Student: The target is a bacterial DUF7336 domain-containing protein, with this sequence: MNTVFLLHHVHEFDDGHEDVKLIGVFSTEAFARAAQQKVADLPGFRERPAGFSIDEHQVDDHIGWLEGYVTIQQVGE

The starting nanobody, numbered sequentially along its chain, is: QVQLQESGGGLVQPGGSLRLSCAASGRHFSLFSIGWFRQAPGKGREFVASISGNGNTTDYTDSVKGRFTISRDNAKNTMYLQMNNLKPEDTATYYCARNRKPGRYLSEEDVGHWGQGTQVTVSS

Folding the sequences together gives this model.
Amino acid sequence: MNTVFLLHHVHEFDDGHEDVKLIGVFSTEAFARAAQQKVADLPGFRERPAGFSIDEHQVDDHIGWLEGYVTIQQVGE
Amino acid sequence: QVQLQESGGGLVQPGGSLRLSCAASGRHFSLFSIGWFRQAPGKGREFVASISGNGNTTDYTDSVKGRFTISRDNAKNTMYLQMNNLKPEDTATYYCARNRKPGRYLSEEDVGHWGQGTQVTVSS
């Protein structure tokens, strides 16, 4: 089984909405950490250093969308 | 704007079943692990169950294994807890909780958002 490591950054704004960036996908946690260090001092990231996360994902995992999806027009629901 | 709203709590006899739901608002639901914690009167809040963003990793506290099943429907931004064979010790307020950041696991220190809770009471 193969795994990859995803590096994200989450910025929660004062009005409560979230911006989530996928920075990169890496074969090892060490590569993900190195990439985090490359961007940590850049504008935006340096003001929110607690927003970084590295999480493990299994390659070729099961598909969770067994029933598909429906586009719903937002009408107060 | 992430909000979590629980429903489905109630009063049930021992051996009965309930299904809890947690409706989530906001974008990116499928990126975050989400789960249930509970708090009985006079006790601390304890982990019950969690499910990863894609649904493939689940975790349960030992006292509910085999009786509770967590699931999620990412198309509806909703998570569920099917509770079977309920016991008086399951009586608690049940809280929906979402991870602060993307991740496969959920511990209380990593929770970024809590629901307001729904009461489950199991009594004869």

Tutor: All structures and binding changes here are computed predictions, not observations.

Student: Does N54L+R98F+P102N help or harm the starting design's binding?

Tutor: It harms predicted binding. In the starting design, CDR3's Arg98 forms a salt bridge with target Glu18, Pro102 rests on target His8 and Val10, and CDR2's Asn54 only grazes the target. The variant has no reliable pose. Losing a charge pair and putting a polar amide against valine could both cost something. The starting design remains our template, the best so far.

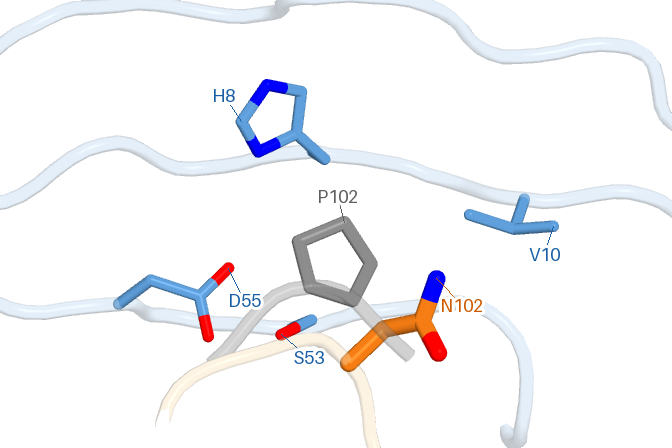
P102N near target His8 and Val10, with the old side chain gray, the new one orange and target residues blue. Dashes in these pictures mark polar contacts in a single prediction; a bond that most other predictions lack is treated as absent in the text.

Student: Quick check on N54L+K101L: gain, loss or wash?

Tutor: A predicted gain. Lys101 in CDR3 hydrogen-bonds to the backbone of target Ala50 and Phe52, whereas leucine lies against target Val10, Gly51 and Ser53. Binder Arg100 now bonds to Ala50 instead, binder Phe32 reaches Val10, and Leu54 gains a backbone hydrogen bond to target His62. Nonpolar cover for Val10 plausibly helps, though neither substitution is isolated. Both enter the template.

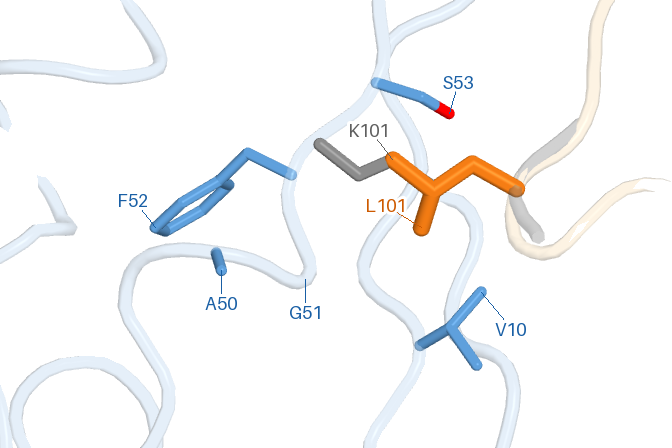
K101L beside target Val10, Ala50, Gly51, Phe52 and Ser53.

Student: What happens to binding with N56I+P102F?

Tutor: It is predicted to get much weaker, and no convincing pose emerges. Isoleucine cannot make the side-chain hydrogen bond from CDR2's Asn56 to target Asp61, and phenylalanine may be too bulky for proline's place against target His8 and Val10. Either could be responsible.

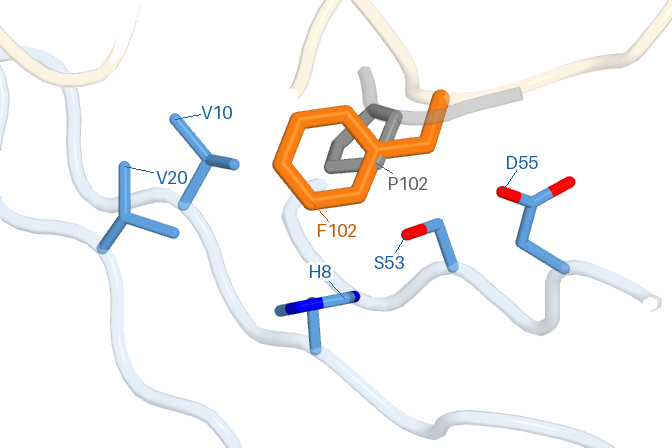
P102F laid onto the earlier design's pose, near target His8, Val10 and Val20.

Student: Does N56Q improve affinity?

Tutor: No, predicted affinity is about steady. The longer amide keeps contact with target His62 but loses the bond to Asp61, while Ser30 in CDR1 settles against target Trp65. That hydrogen bond therefore looks dispensable. The template keeps Asn56.

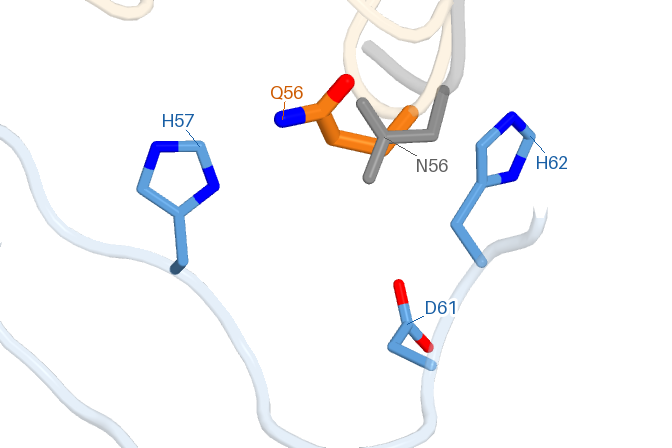
N56Q among target His57, Asp61 and His62.

Student: How should N56G+L101K rank against the template?

Tutor: Below it, by prediction. Glycine gives up the bond to target Asp61 and hardly reaches His62. Lysine retains leucine's contacts and bonds to the backbone of target Ala50 and Phe52, while binder Arg100 loses its bond to Ala50. The cost may come from sheltering a charge from water or from removing the side chain at 56.

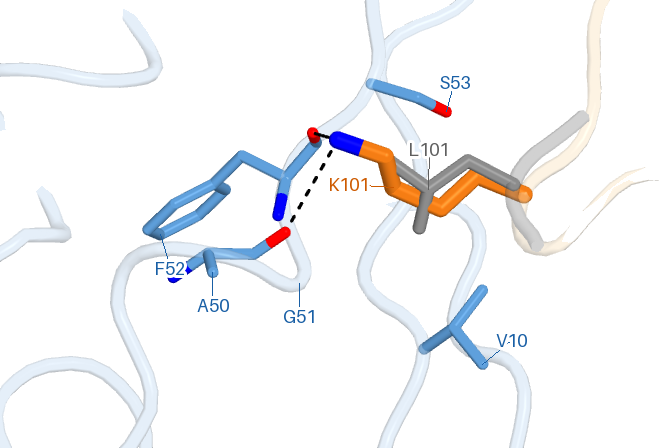
L101K beside target Val10, Ala50 and Phe52.

Student: Claim: R100N+L101R binds better than the template. Agree or disagree?

Tutor: Disagree; it is predicted to bind worse. Asn100 loses arginine's bond to the backbone of target Ala50. Arg101 bonds to that backbone and Phe52's, but no longer covers target Val10. Even a salt bridge gained between binder Arg104 and target Glu56 does not compensate, suggesting that added polar contacts are a poor trade for nonpolar packing here.

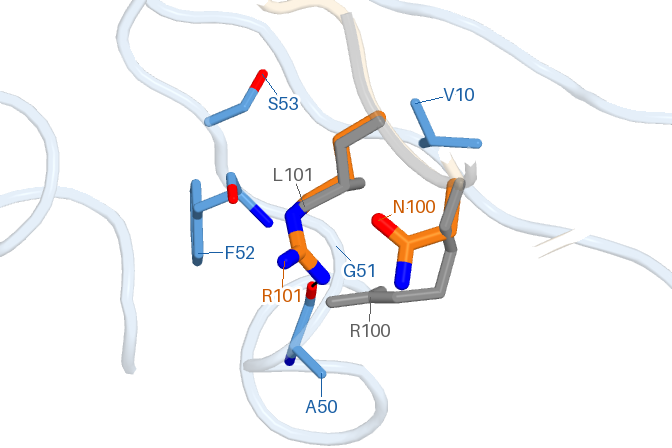
R100N+L101R near target Val10, Ala50 and Phe52.

Student: Tell me plainly whether G103A helps or harms.

Tutor: Neither, really, in the prediction. This CDR3 position only brushes target Asp55 as either glycine or alanine, so the added methyl seems to find little to do. The template is unchanged.

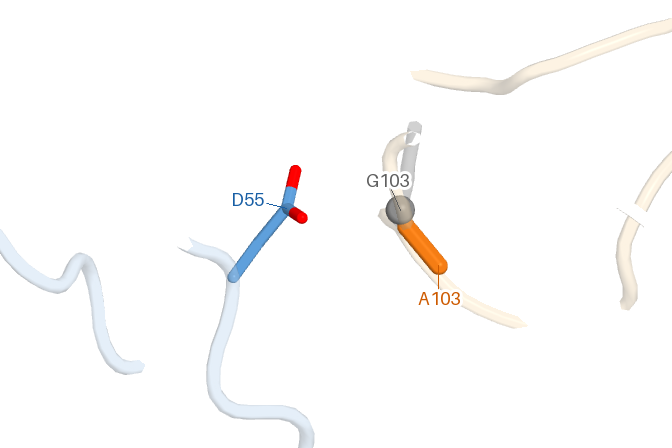
G103A near target Asp55.

Student: And S30D+N56Q+G103A: gain, loss or wash?

Tutor: A computed gain. Asp30 lies against target Trp65, which serine only skims. Gln56 again keeps target His62 and drops Asp61, Ala103 remains peripheral, and binder Pro102 gains a backbone hydrogen bond to target Ser53. The other two substitutions are neutral singly, which points toward S30D, but they may work in combination. All three join the template.

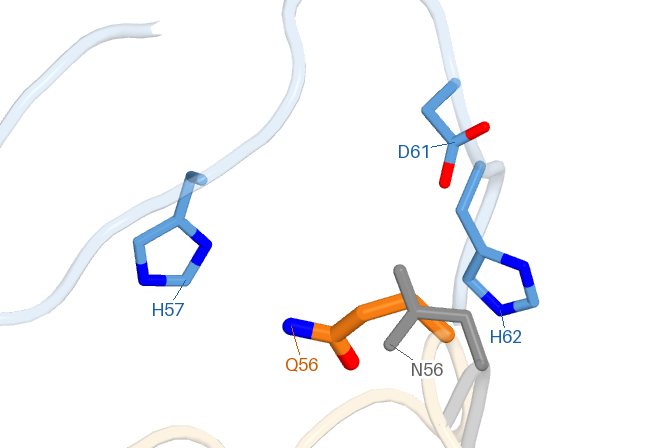
N56Q beside target His57, Asp61 and His62.

Student: What happens if we go with D30N+G55P+H113Y?

Tutor: Predicted binding weakens. Asn30 still touches target Trp65, Pro55 in CDR2 meets target His62, and CDR3's Tyr113 bonds to target Glu12 as well as histidine's partner, Glu18. However, binder Leu54 and Arg104 lose backbone bonds to target His62 and Asp55, and framework Asn74 leaves Trp65. Proline may distort a loop that needs glycine's freedom, but it is not tested alone.

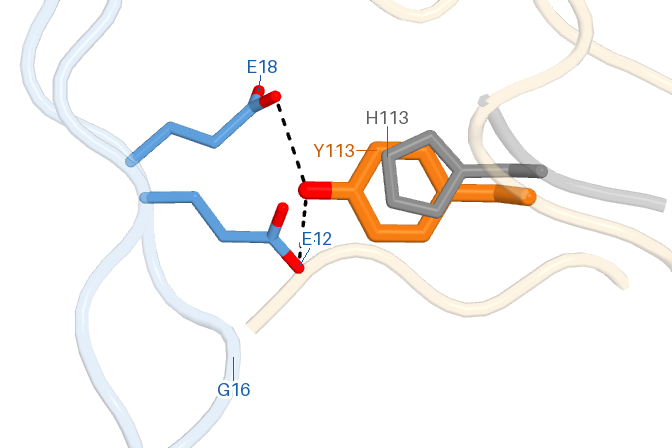
H113Y near target Glu12 and Glu18.

Student: Does L101Y+P102S improve affinity for the target?

Tutor: No, predicted affinity drops sharply, leaving no trustworthy pose. Together, the template's Leu101 and Pro102 cover target His8, Val10, Gly51 and Ser53. Tyrosine may crowd that surface, while small, polar serine may leave part of it bare.

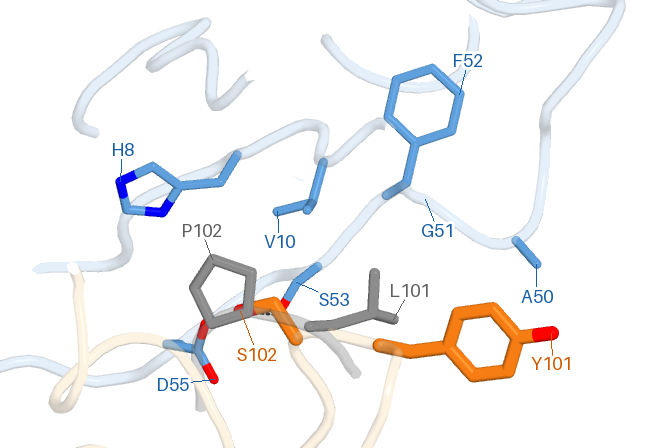
L101Y+P102S near target His8, Val10, Gly51 and Ser53.

Student: Where does H28Y+Q56R+A103G rank against the template?

Tutor: About level, as modelled. In CDR1, Tyr28 extends histidine's contact with target Val20 to Glu18 and Asp19, and bonds to the Val20 backbone. Arg56 trades target His62 for Gln58 and a salt bridge with Asp61, while Gly103 stays marginal. Meanwhile binder Asp30 and Asn74 leave target Trp65, and Leu54 loses its bond to His62. Gains and losses appear to cancel, and the template stands.

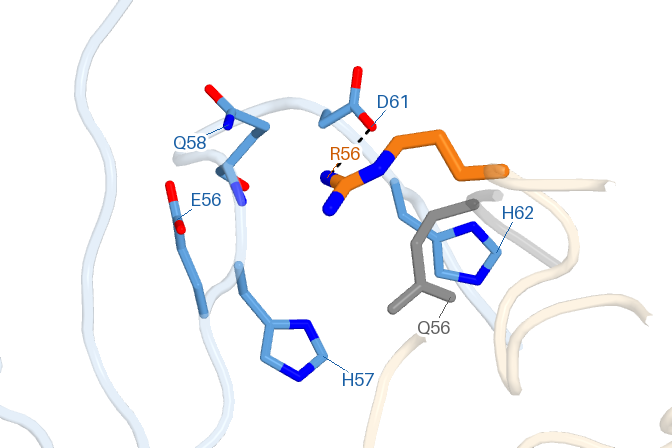
Q56R near target Gln58, Asp61 and His62.

Student: Claim: Y105L makes a better binder than the template. Agree?

Tutor: Agree, it is predicted to bind better. Neither residue at this CDR3 position keeps steady contact with the target. Binder Pro102 gains packing against target Ser53, but Ala75, Arg104 and His113 lose contacts with target Tyr69, Asp55 and Glu18, respectively. The contacts do not explain the gain; an effect on loop shape is possible. Leu105 is carried forward.

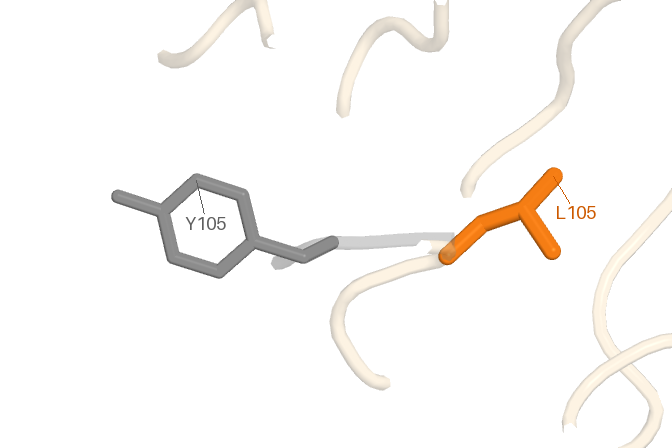
Y105L, with no target residue close enough to draw.

Student: Does L54N+L101K+P102I help or harm?

Tutor: It harms predicted binding greatly. Asn54 keeps the backbone bond to target His62 and adds a bond to His57, and Ile102 retains proline's contacts with target His8 and Val10. Lys101, however, loses target Val10 and Gly51, and binder Arg100 lets go of target Ala50. Weaker packing at 101 is a plausible cause, though the substitutions are not separated here.

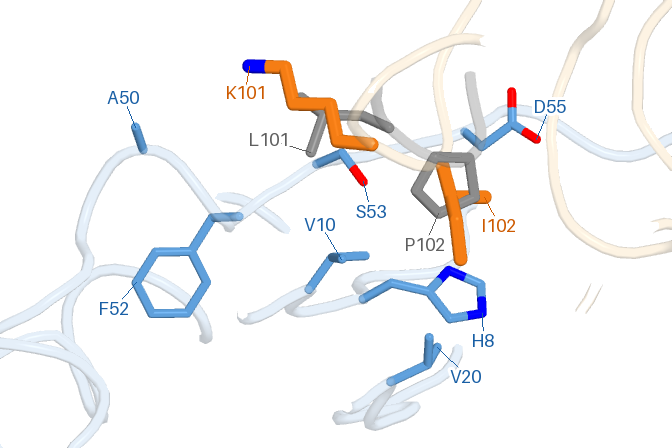
L101K+P102I near target His8, Val10, Ala50 and Ser53.

Student: P102I alone: gain, loss or wash?

Tutor: A predicted gain, and it enters the template. Like proline, isoleucine sits on target His8 and Val10 and makes a backbone bond to Ser53. With no new partners, the benefit may be a better fit of its branched, nonpolar side chain. This also suggests that the previous loss comes from reverting 54, 101 or both.

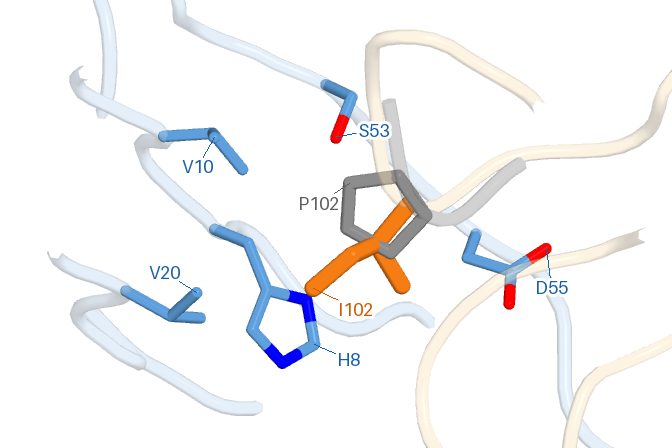
P102I against target His8, Val10 and Ser53.

Student: What happens to binding with H28T+L101F?

Tutor: It is expected to be far weaker, with no dependable pose. The template's His28 touches target Val20 and bonds to the Glu18 backbone, which shorter threonine may not reach. Phenylalanine is nonpolar like Leu101, but its rigid ring may fit poorly against target Val10, Gly51 and Ser53. The two effects cannot be separated.

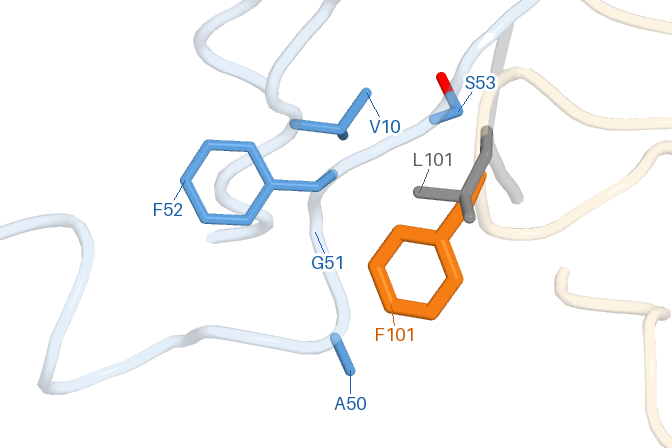
L101F beside target Val10, Gly51 and Ser53.

Student: Does I102L improve affinity?

Tutor: No, computed affinity falls steeply, and no pose can be assigned with confidence. Leucine matches isoleucine in size and is similarly nonpolar, but branches one carbon farther from the backbone. Shape therefore seems decisive, either for fitting target His8 and Val10 or for holding the loop in place to bond with Ser53. Ile102 stays.

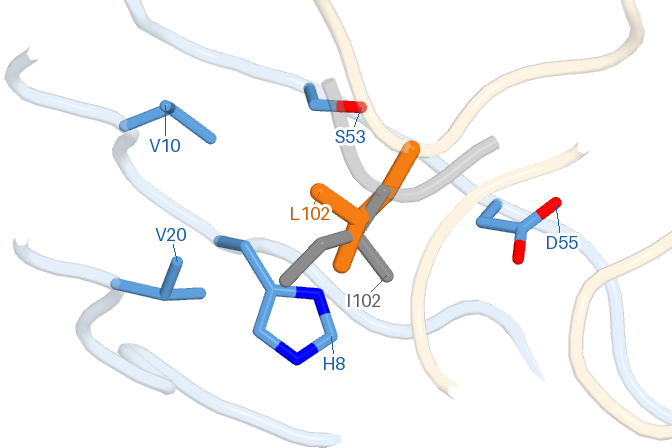
I102L near target His8, Val10 and Ser53.

Student: Which design is best overall?

Tutor: The template carrying S30D+N54L+N56Q+K101L+P102I+G103A+Y105L. Its predicted binding is far better than the starting design's, with moderate confidence in the modelled interface.

Its sequence is: QVQLQESGGGLVQPGGSLRLSCAASGRHFDLFSIGWFRQAPGKGREFVASISGLGQTTDYTDSVKGRFTISRDNAKNTMYLQMNNLKPEDTATYYCARNRLIARLLSEEDVGHWGQGTQVTVSS

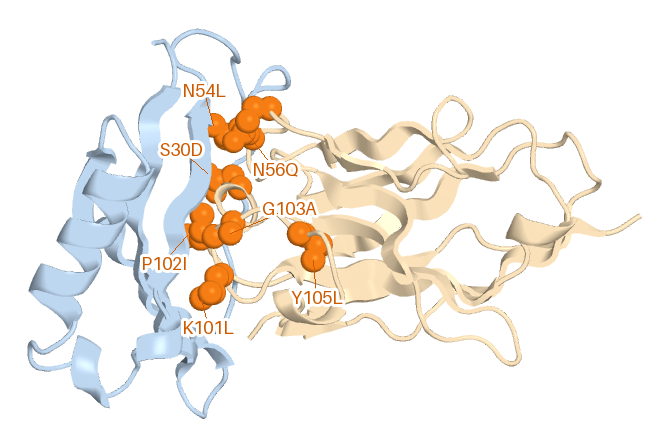
The final complex, with the target pale blue, the binder pale orange and side chains that differ from the start as orange spheres.

Student: So what does this target want from a binder?

Tutor: The predictions favor well-fitted nonpolar side chains on the strand surface around target His8, Val10, Val20 and Ser53. Binder Leu101 and Ile102 cover much of it, supported by Leu31 and Phe32. Position 102 has the clearest preference: isoleucine over proline, and either over leucine. Leucine is favored at 101, although its alternatives all come with other substitutions.

Around that patch, the favored design pairs binder Arg98 with target Glu18, and bonds Arg100 and His28 to the backbones of target Ala50 and Glu18. Framework Gln1 holds target Asp15 and Gly16. Along the target's loop, binder Leu54 and Gln56 meet His62, while Asp30 and Asn74 meet Trp65. Position 56 tolerates either amide, 103 accepts glycine or alanine, and leucine beats tyrosine at 105 without steady target contact.

The predictions argue against designs with charged or aromatic residues at 101, or with leucine, phenylalanine or small polar residues at 102. They also caution against adding hydrogen bonds or salt bridges at the expense of packing on target Val10 and Trp65.